# Side-chain swaps in a minibinder against a clostridial Spo0A homolog

The target is a stage 0 sporulation protein A homolog from Clostridia, possibly a single domain of it. The site consists of helical segments and adjoining loops, where a patch of valine and threonine is bordered by charged and polar residues. A 65-residue minibinder meets it mainly through beta strands.

Target sequence: MYKILIVEDDLTIAKTIEAHLVKWDYEVRCIKDFKNVQEEFIAFEPQLVLMDILLPFYNGFHWCTQIRAISKVPMIFLSSASDNMNIVMAMNMGGDDFIEKPFDLNVLTAKIQALLRRTYSFQGQLNVLEYKGVILNLNDAALTYEGRKLDLTKNDFKILQILMENAGKIVKRERIMERLWESDEFIDDNTLTVNITRLRRKLEGIGITDFICTKKGIGYLLE

Starting binder sequence: GKVYNLEFYSLEGEDGILYTLIATDEDKNDHYIKFSSDPTVEEIFERARKKLGSDIIIESLEIFN

This is the structural model for those sequences.
């Protein structure tokens, strides 16, 4: 579920947008304190910001500048009609798109969807883990090594993820089993051993040898 | 019926040999079935259908030692 922050001081407009976006399964928050937009941004951690240009205290360009100092979050400016300078300034200040008031809510939703898709579908958004040439894609659970792909089961993926997140450190068996317990079946110590054996065989099948090291009685390590 | 790929493992453990069947469905979920002794292929299929449904489709079985 993507989180969208609305920075709009007209409550009628803000609530209209919020109600529409909630129907599209977005988590939405409207700014309450227009002196502290940056603090509310940091606390909410949105994946997209709707930023009105005309705001009390500081304008939307001010907040865009502050947010850009710490984030590449996609931003759509809400613009009053007829000022090409405001549109040029929005794009120069790091805005990703704009929409003129009054706007069609379906057009706004389409712009949001396009930006979210463009921004968060790319592999360069730290949605991959890499260690010694082994690449794990967190979006599709696919593993790649030297151009070869390995499809993983959900449990294979969870095991590799926790090991790769902790590369170079021993991960205790109990910690791996806790990660797996959220599935349809409880995983005990012997079942983990079998699953690691299967995972090693799959890795060896695409040329990855000696990747997972057993620390007997303790857990596993990517050396 | 739902489609499964089966993998059977015989591995040395602390307290003897571990006999475990892993059944993976179309959605990449793993299901585990343990045996107290080395089963026949017929016993493997019987246990899989008992746990997962009499109408499942077993696409493959691989046996690892």
């Amino acid at each position: 579920m993507y989180k969208i922050l609305i920075v709009e001081d007209d409550l009628t407009i803000a609530k209209t947008i919020e109600a529409h976006l909630v129907k599209w399964d977005y988590e939405v928050r409207c700014i309450k304190d227009f002196k502290n937009v940056q603090e509310e941004f940091i606390a909410f951690e949105p994946q997209l910001v709707l930023m009105d240009i005309l705001l009390p205290f500081y304008n939307g360009f001010h907040w865009c500048t502050q947010i850009r100092a710490i984030s590449k979050v996609p931003m759509i400016f809400l613009s009053s009609a007829s000022d090409n300078m405001n549109i040029v300034m929005a794009m120069n200040m790091g805005g990703d798109d704009f929409i003129e008031k009054p706007f069609d809510l379906n057009v706004l939703t389409a712009k949001i969807q396009a930006l979210l898709r463009r921004t968060y579908s790319f592999q360069g958004q730290l949605n991959v883990l890499e260690y010694k040439g082994v690449i794990l894609n967190l979006n599709d659970a696919a593993l790649t090594y030297e151009g070869r792909k390995l499809d993983l089961t959900k449990n294979d993926f969870k095991i590799l993820q926790i090991l790769m997140e902790n590369a170079g450190k021993i991960v205790k068996r109990e910690r791996i089993m806790e990660r797996l317990w959220e599935s349809d079946e409880f995983i005990d110590d012997n079942t983990l051993t079998v699953n690691i054996t299967r995972l090693r065989r799959k890795l060896e099948g695409i040329g990855i040898t000696d990747f997972i090291c057993t620390k007997k009685g303790i857990g596993y390590l990517l050396e | 019926g739902k489609v499964y790929n089966l993998e059977f493992y015989s591995l040395e453990g602390e307290d003897g040999i571990l006999y475990t069947l892993i059944a993976t469905d179309e959605d990449k979920n793993d299901h585990y079935i343990k045996f107290s002794s080395d089963p026949t292929v017929e016993e493997i299929f019987e246990r899989a259908r008992k746990k997962l449904g009499s109408d499942i489709i077993i696409e493959s079985l691989e046996i690892f030692n």

All structures, and all gains and losses in binding, are computational estimates, not measurements. Each round applies a pair of swaps to the parent, the best design so far, so neither swap can be judged alone. Residues numbered up to 65 here are the binder's, and those above 150 are the target's.

## The first and third strands

Round 1 changes tyrosine 9 to histidine and lysine 34 to glutamate. Tyr9 rests against the target's Val194, Thr197 and Arg198, while Lys34 forms a salt bridge with Asp188. The predicted effect on binding is detrimental, and the parent stays. His9 gains a hydrogen bond to Arg201 but leaves Thr197. Glu34 puts a negative charge beside Asp188, probably turning attraction into repulsion.

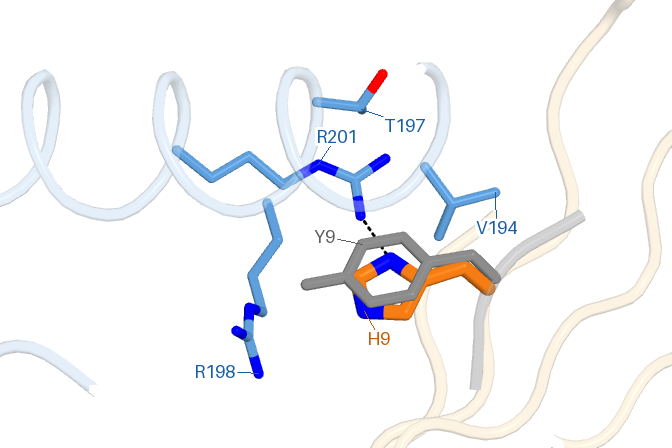
Tyrosine 9 to histidine, with the old side chain gray, the new one orange, and the target's Val194, Thr197, Arg198 and Arg201 blue. Each close-up shows one of several predicted models, with close polar atoms joined by dashes; some don't hold up in repeat predictions, and the text doesn't count them.

Round 2 changes glutamate 7 to phenylalanine and lysine 34 to glutamine, replacing the salt-bridge partners of the target's Arg198 and Asp188. Carrying both, the binder is impaired in predicted binding relative to the parent. Phe7 still lies against Arg198, and Gln34 hydrogen-bonds to Asp188 and Thr191, but these neutral contacts seem a poor substitute for paired charges.

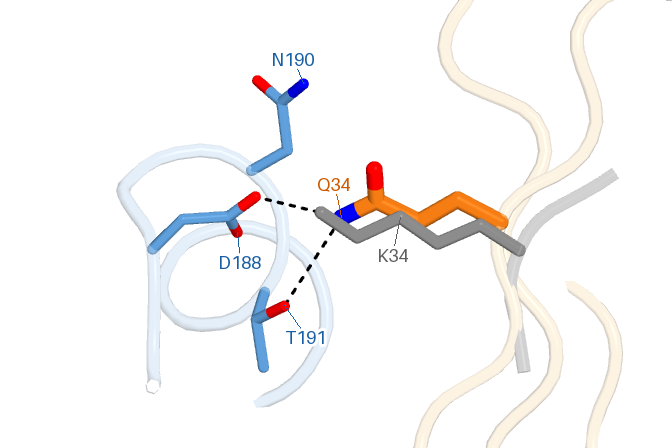
Lysine 34 to glutamine, with the target's Asp188, Asn190 and Thr191.

Round 3 changes leucine 11 to lysine and asparagine 29 to tryptophan. Leu11 covers Val194 and Thr197, and Asn29 hydrogen-bonds to the target's Lys154. Per the model, binding moves downward. Lys11 trades Val194 for Thr193, and Trp29 touches Lys154 without the hydrogen bond. Either lost interaction could be responsible.

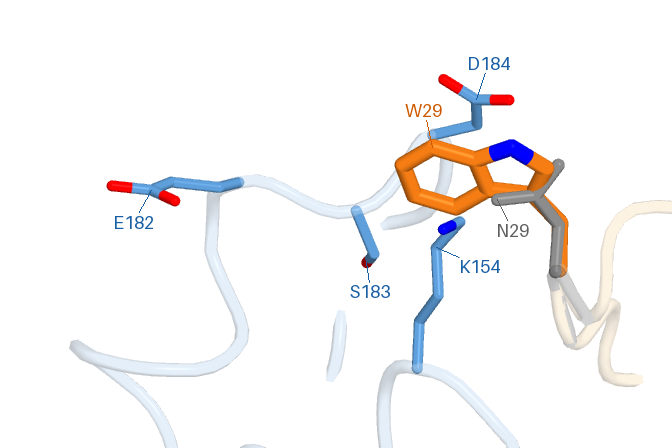
Asparagine 29 to tryptophan, with the target's Lys154, Glu182, Ser183 and Asp184.

Round 4 changes asparagine 29 to leucine and lysine 34 to isoleucine, at the contacts with Lys154 and Asp188. Here the swaps lower predicted binding. Leu29 leans on Lys154 but cannot accept a side-chain hydrogen bond, and Ile34 only grazes Thr191. Hydrocarbon side chains appear ill suited to these charged partners.

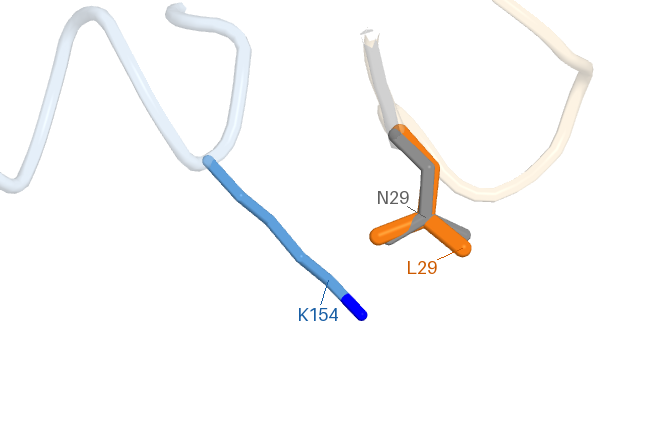
Asparagine 29 to leucine, with the target's Lys154.

Round 5 changes aspartate 30 to asparagine and tyrosine 32 to valine. Asp30 hydrogen-bonds to Thr153, touches Asn155 and pairs with Arg198. Tyr32 hydrogen-bonds to Asn155 and Asn195, sits against Ile187 and Thr191, and bonds to Glu185 through its backbone. In brief, the prediction is far worse. The model cannot place this binder reliably, so its contacts are unknown, but removing a charge and a large ring plausibly undermines the polar network.

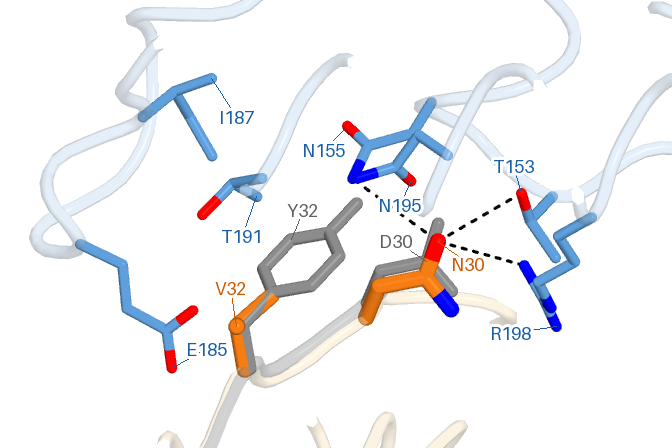
Aspartate 30 to asparagine and tyrosine 32 to valine, with target residues including Thr153, Asn155, Asn195 and Arg198.

## The Val194 patch and its surroundings

Round 6 changes leucine 11 to proline and leucine 52 to phenylalanine. Leu11 lies on Val194 and Thr197, whereas Leu52, in the binder's helix, has no persistent target contact. The predicted affinity exceeds that of the parent, and this design takes its place. Pro11 keeps both contacts, and the binder's Leu18 now reaches Thr193 and Val194, so fuller coverage of the patch may contribute. Phe52 stays off the target, leaving any role it has unexplained.

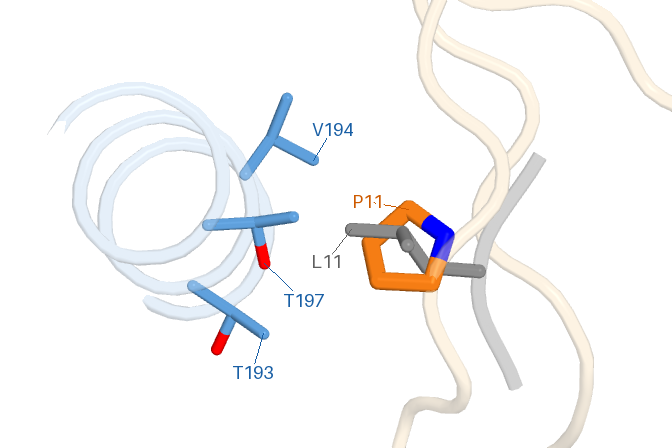
Leucine 11 to proline, with the target's Thr193, Val194 and Thr197.

Round 7 changes proline 11 to alanine and tyrosine 32 to methionine. Pro11 covers Val194 and Thr197, and Tyr32 links Asn155 and Asn195. The computed effect is strongly detrimental. Ala11 has no lasting hold on the target. Met32 keeps Thr191 and the backbone bond to Glu185 but loses Ile187 and both asparagines, so each swap probably weakens its own region.

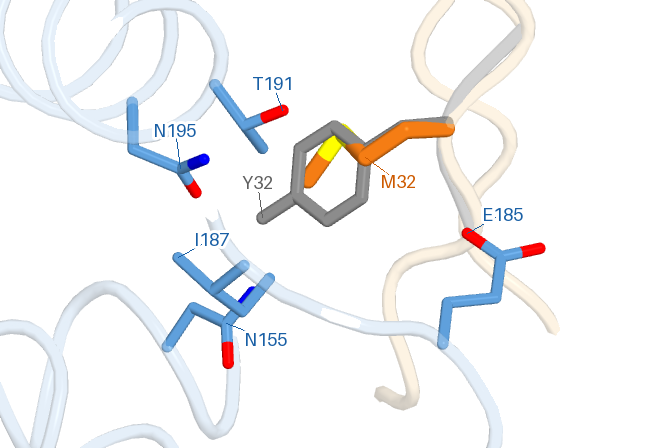
Tyrosine 32 to methionine, with the target's Asn155, Glu185, Ile187, Thr191 and Asn195.

Round 8 changes leucine 18 to serine and tyrosine 32 to glutamine. Leu18 spans Asn190, Thr193 and Val194, while Tyr32 sits on Ile187 and Thr191. With these swaps, the binder is severely impaired in predicted binding. Ser18 makes only a backbone hydrogen bond to Asn190, and Gln32 engages only Thr191. The binder's Ile17 moves onto the patch as Pro11 leaves it, suggesting a shifted, less favorable fit.

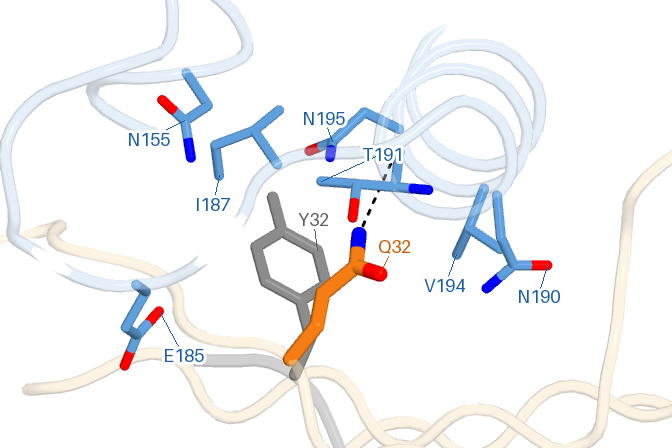
Tyrosine 32 to glutamine, with target residues including Asn155, Ile187, Thr191 and Asn195.

Round 9 changes proline 11 to asparagine and lysine 28 to histidine. Pro11 touches Val194 and Thr197, and Lys28 shares a backbone hydrogen bond with the target's Lys154. Modelled binding moves downward. His28 preserves that bond, and Asn11 hydrogen-bonds to Thr197. However, both Asn11 and Leu18 lose Val194, and a polar contact apparently does not repay the lost nonpolar one.

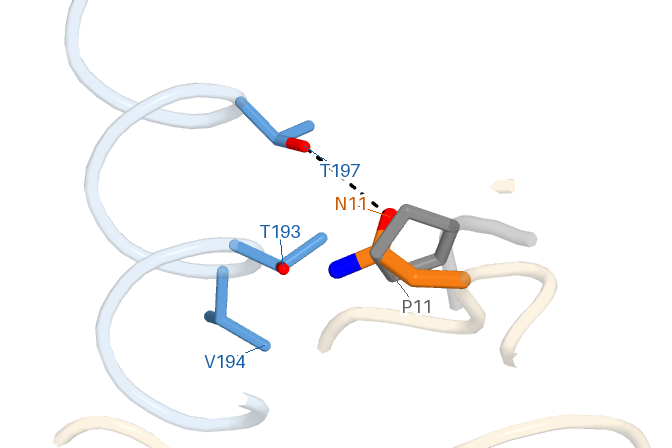
Proline 11 to asparagine, with the target's Thr193, Val194 and Thr197.

Round 10 changes proline 11 to methionine and asparagine 65 to arginine. Pro11 rests on Val194 and Thr197, and the backbone of Asn65 hydrogen-bonds to Arg201. Here the swaps raise predicted binding, and both pass into a new parent. Met11 spreads over Thr193, Val194 and Thr197, although Leu18 withdraws from Thr193 and Val194. The longer nonpolar chain may fit the patch well. Arg65 makes no consistent contact, so its contribution is unclear.

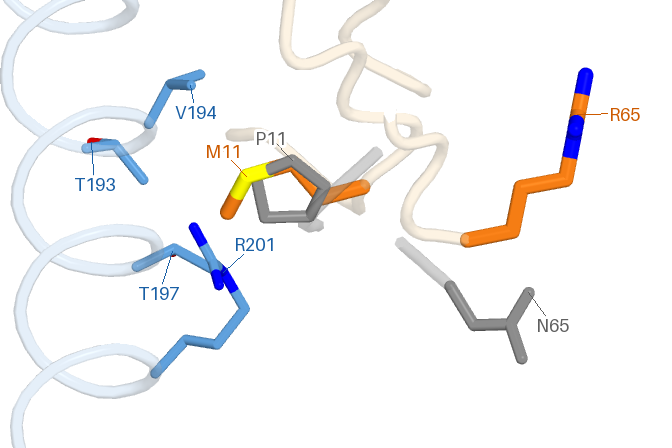
Proline 11 to methionine and asparagine 65 to arginine, with the target's Thr193, Val194, Thr197 and Arg201.

## Around Asn195, Arg198 and Arg201

Round 11 changes tyrosine 32 to phenylalanine and phenylalanine 64 to leucine. Tyr32 hydrogen-bonds to Asn155 and Asn195, and Phe64 lies against Arg201. In a word, the prediction is worse. Phe32 retains Ile187 and Thr191 and touches Asn195, but it has no hydroxyl for the hydrogen bonds. That is a likely cost, although Leu64, which still meets Arg201, may share the blame.

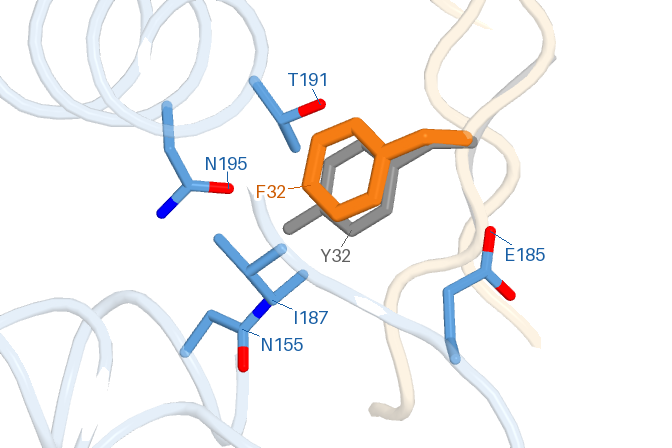
Tyrosine 32 to phenylalanine, with the target's Asn155, Glu185, Ile187, Thr191 and Asn195.

Round 12 changes tyrosine 9 to tryptophan and histidine 31 to alanine. In this parent, Tyr9 covers Val194, Thr197 and Arg198 and hydrogen-bonds to Arg201, while His31 hydrogen-bonds to Glu185. The predicted affinity trails that of the parent. Trp9 touches the same residues without the hydrogen bond, and Ala31 loses Glu185. The larger ring seemingly cannot offset these polar losses.

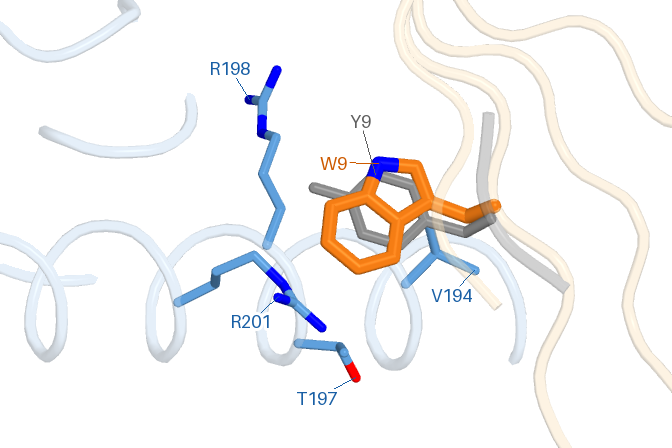
Tyrosine 9 to tryptophan, with the target's Val194, Thr197, Arg198 and Arg201.

Round 13 changes methionine 11 to tyrosine and isoleucine 22 to tryptophan. Met11 spans Thr193, Val194 and Thr197, and Ile22 fits against Val194 and Arg198. The predicted effect is highly detrimental. No trustworthy bound arrangement emerges, so crowding by the bulky rings is only a possible explanation.

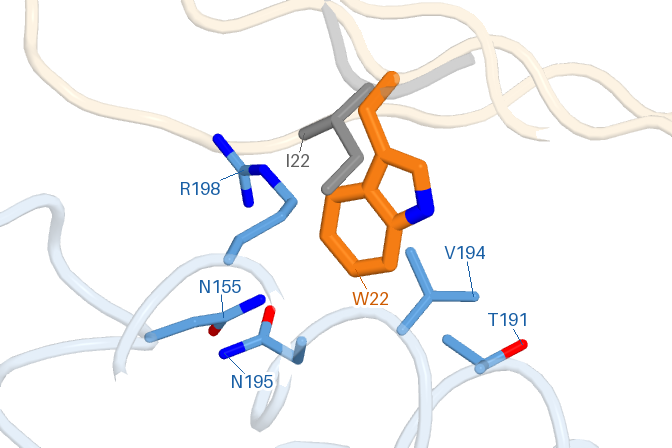
Isoleucine 22 to tryptophan, with target residues including Val194, Asn195 and Arg198.

Round 14 changes isoleucine 22 to asparagine and aspartate 30 to leucine. Both original residues contact Arg198, with Ile22 also touching Val194 and Asp30 bonding to Thr153. Carrying these swaps, the binder is greatly impaired in modelled binding, and its placement is again uncertain. The pair puts a polar group at a nonpolar contact and a hydrocarbon at a salt bridge, which probably suits neither.

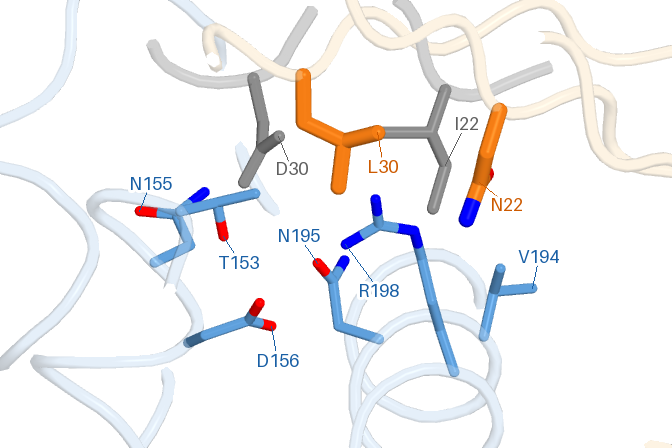
Isoleucine 22 to asparagine and aspartate 30 to leucine, with target residues including Thr153, Val194 and Arg198.

## Around Asn190 and Thr191

Round 15 changes methionine 11 to leucine and leucine 18 to phenylalanine. Met11 covers Thr193, Val194 and Thr197, while Leu18 touches only Asn190. Per the model, binding moves upward, and this design becomes the parent. Leu11 holds Val194 and Thr197, and Phe18 extends across Asn190, Thr193 and Val194. Sharing the patch this way appears to outweigh the loss of Tyr32's backbone bond to Glu185.

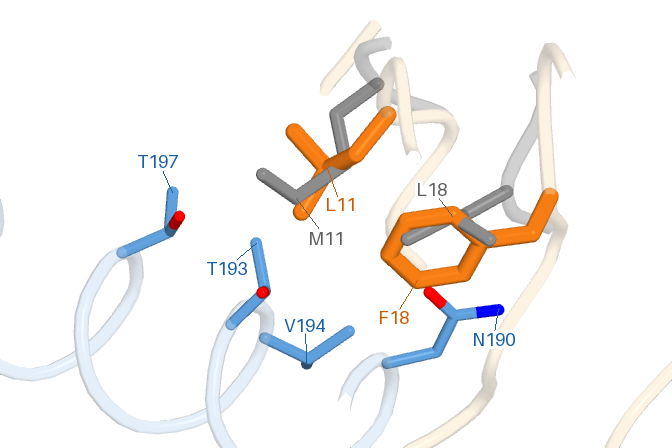
Methionine 11 to leucine and leucine 18 to phenylalanine, with the target's Asn190, Thr193, Val194 and Thr197.

Round 16 changes lysine 28 to leucine and tyrosine 32 to asparagine. Lys28 touches Thr153 and bonds to the Lys154 backbone, and Tyr32 contacts Asn155, Ile187, Thr191 and Asn195. Here the swaps sharply lower predicted binding. Leu28 keeps the backbone bond but loses Thr153. Asn32 hydrogen-bonds to Asn195 and, by its backbone, to Glu185, yet misses Asn155 and Ile187. Polarity without the ring's reach seems insufficient.

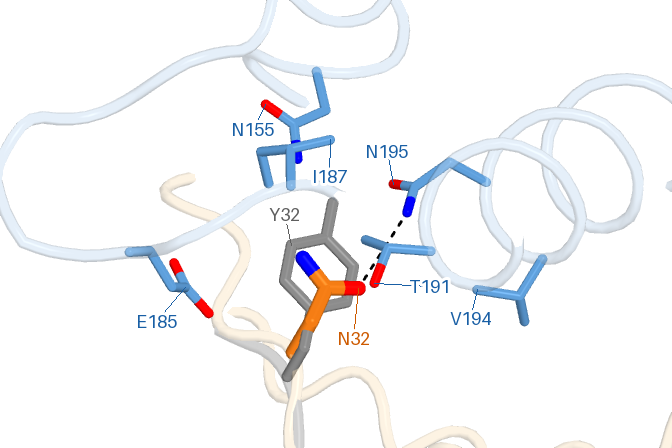
Tyrosine 32 to asparagine, with target residues including Asn155, Ile187, Thr191 and Asn195.

Round 17 changes glutamate 7 to tryptophan and threonine 20 to tryptophan. Glu7 pairs with Arg198, and Thr20 touches Val194. Put briefly, the prediction is much worse. Trp7 meets Arg198 without a salt bridge, and Trp20 spreads over Asp188, Asn190, Thr191 and Val194. The binder's Asp30 now lies near the like-charged Asp156. The added bulk may disturb the fit despite its wider contact.

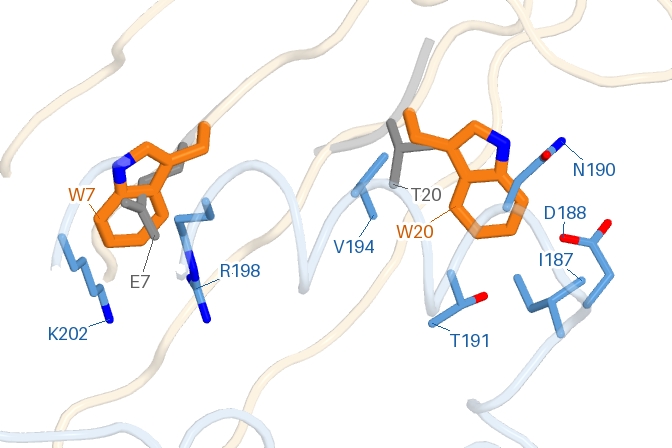
Glutamate 7 to tryptophan and threonine 20 to tryptophan, with target residues including Asp188, Asn190, Thr191, Val194 and Arg198.

Round 18 changes glutamate 7 to tyrosine and tyrosine 32 to threonine, replacing a salt bridge to Arg198 and the link between Asn155 and Asn195. The predicted affinity falls far below that of the parent. Tyr7 merely rests on Arg198, and Thr32 has only Thr191 and a backbone bond to Glu185. The lost charge pair and lost ring probably both count.

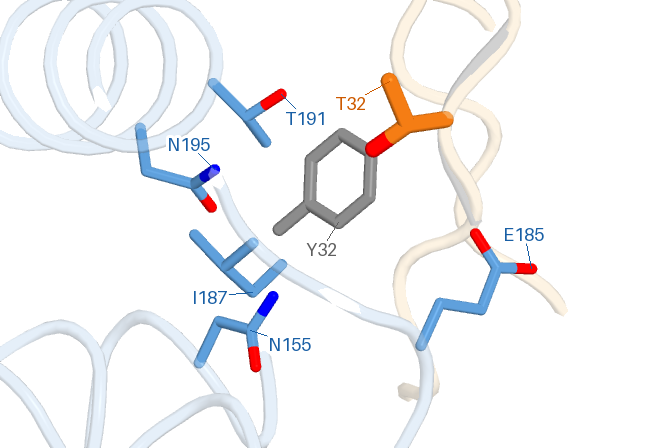
Tyrosine 32 to threonine, with the target's Asn155, Glu185, Ile187, Thr191 and Asn195.

## The complete interface

The best design is that of round 15, with a confidently modelled interface and far better predicted binding than the start. It carries Phe18, Phe52 and Arg65, while position 11 has returned to leucine.

Final binder sequence: GKVYNLEFYSLEGEDGIFYTLIATDEDKNDHYIKFSSDPTVEEIFERARKKFGSDIIIESLEIFR

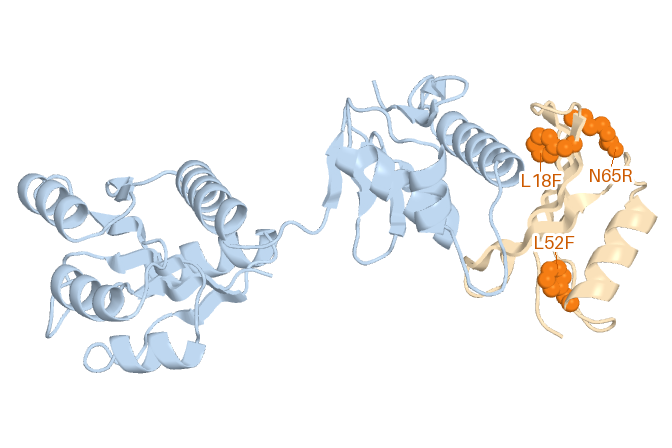
The final complex, with the target pale blue, the binder pale orange, and side chains that differ from the start as orange spheres.

The predictions favor nonpolar cover over the target's Thr193, Val194 and Thr197. Leucine, proline and methionine at binder position 11 all appear in improved designs, with leucine beside Phe18 in the best. Tyr9, Thr20 and Ile22 complete the contact with Val194, and Phe64 lies on Arg201.

Around this patch, they favor complementary charges and hydrogen bonds: Glu7 and Asp30 for the target's Arg198, Lys34 for Asp188, and Asn29 for Lys154. Position 32 appears to need tyrosine, whose ring meets Ile187 and Thr191 while its hydroxyl reaches Asn155 and Asn195. Every design that replaces it is predicted to bind worse, least severely the one with phenylalanine.

With the caution that every swap was tested in a pair, the predictions argue against removing these salt bridges, placing an acid beside Asp188, putting alanine or polar residues at position 11 or serine at 18, and introducing tryptophan at 20 or 22.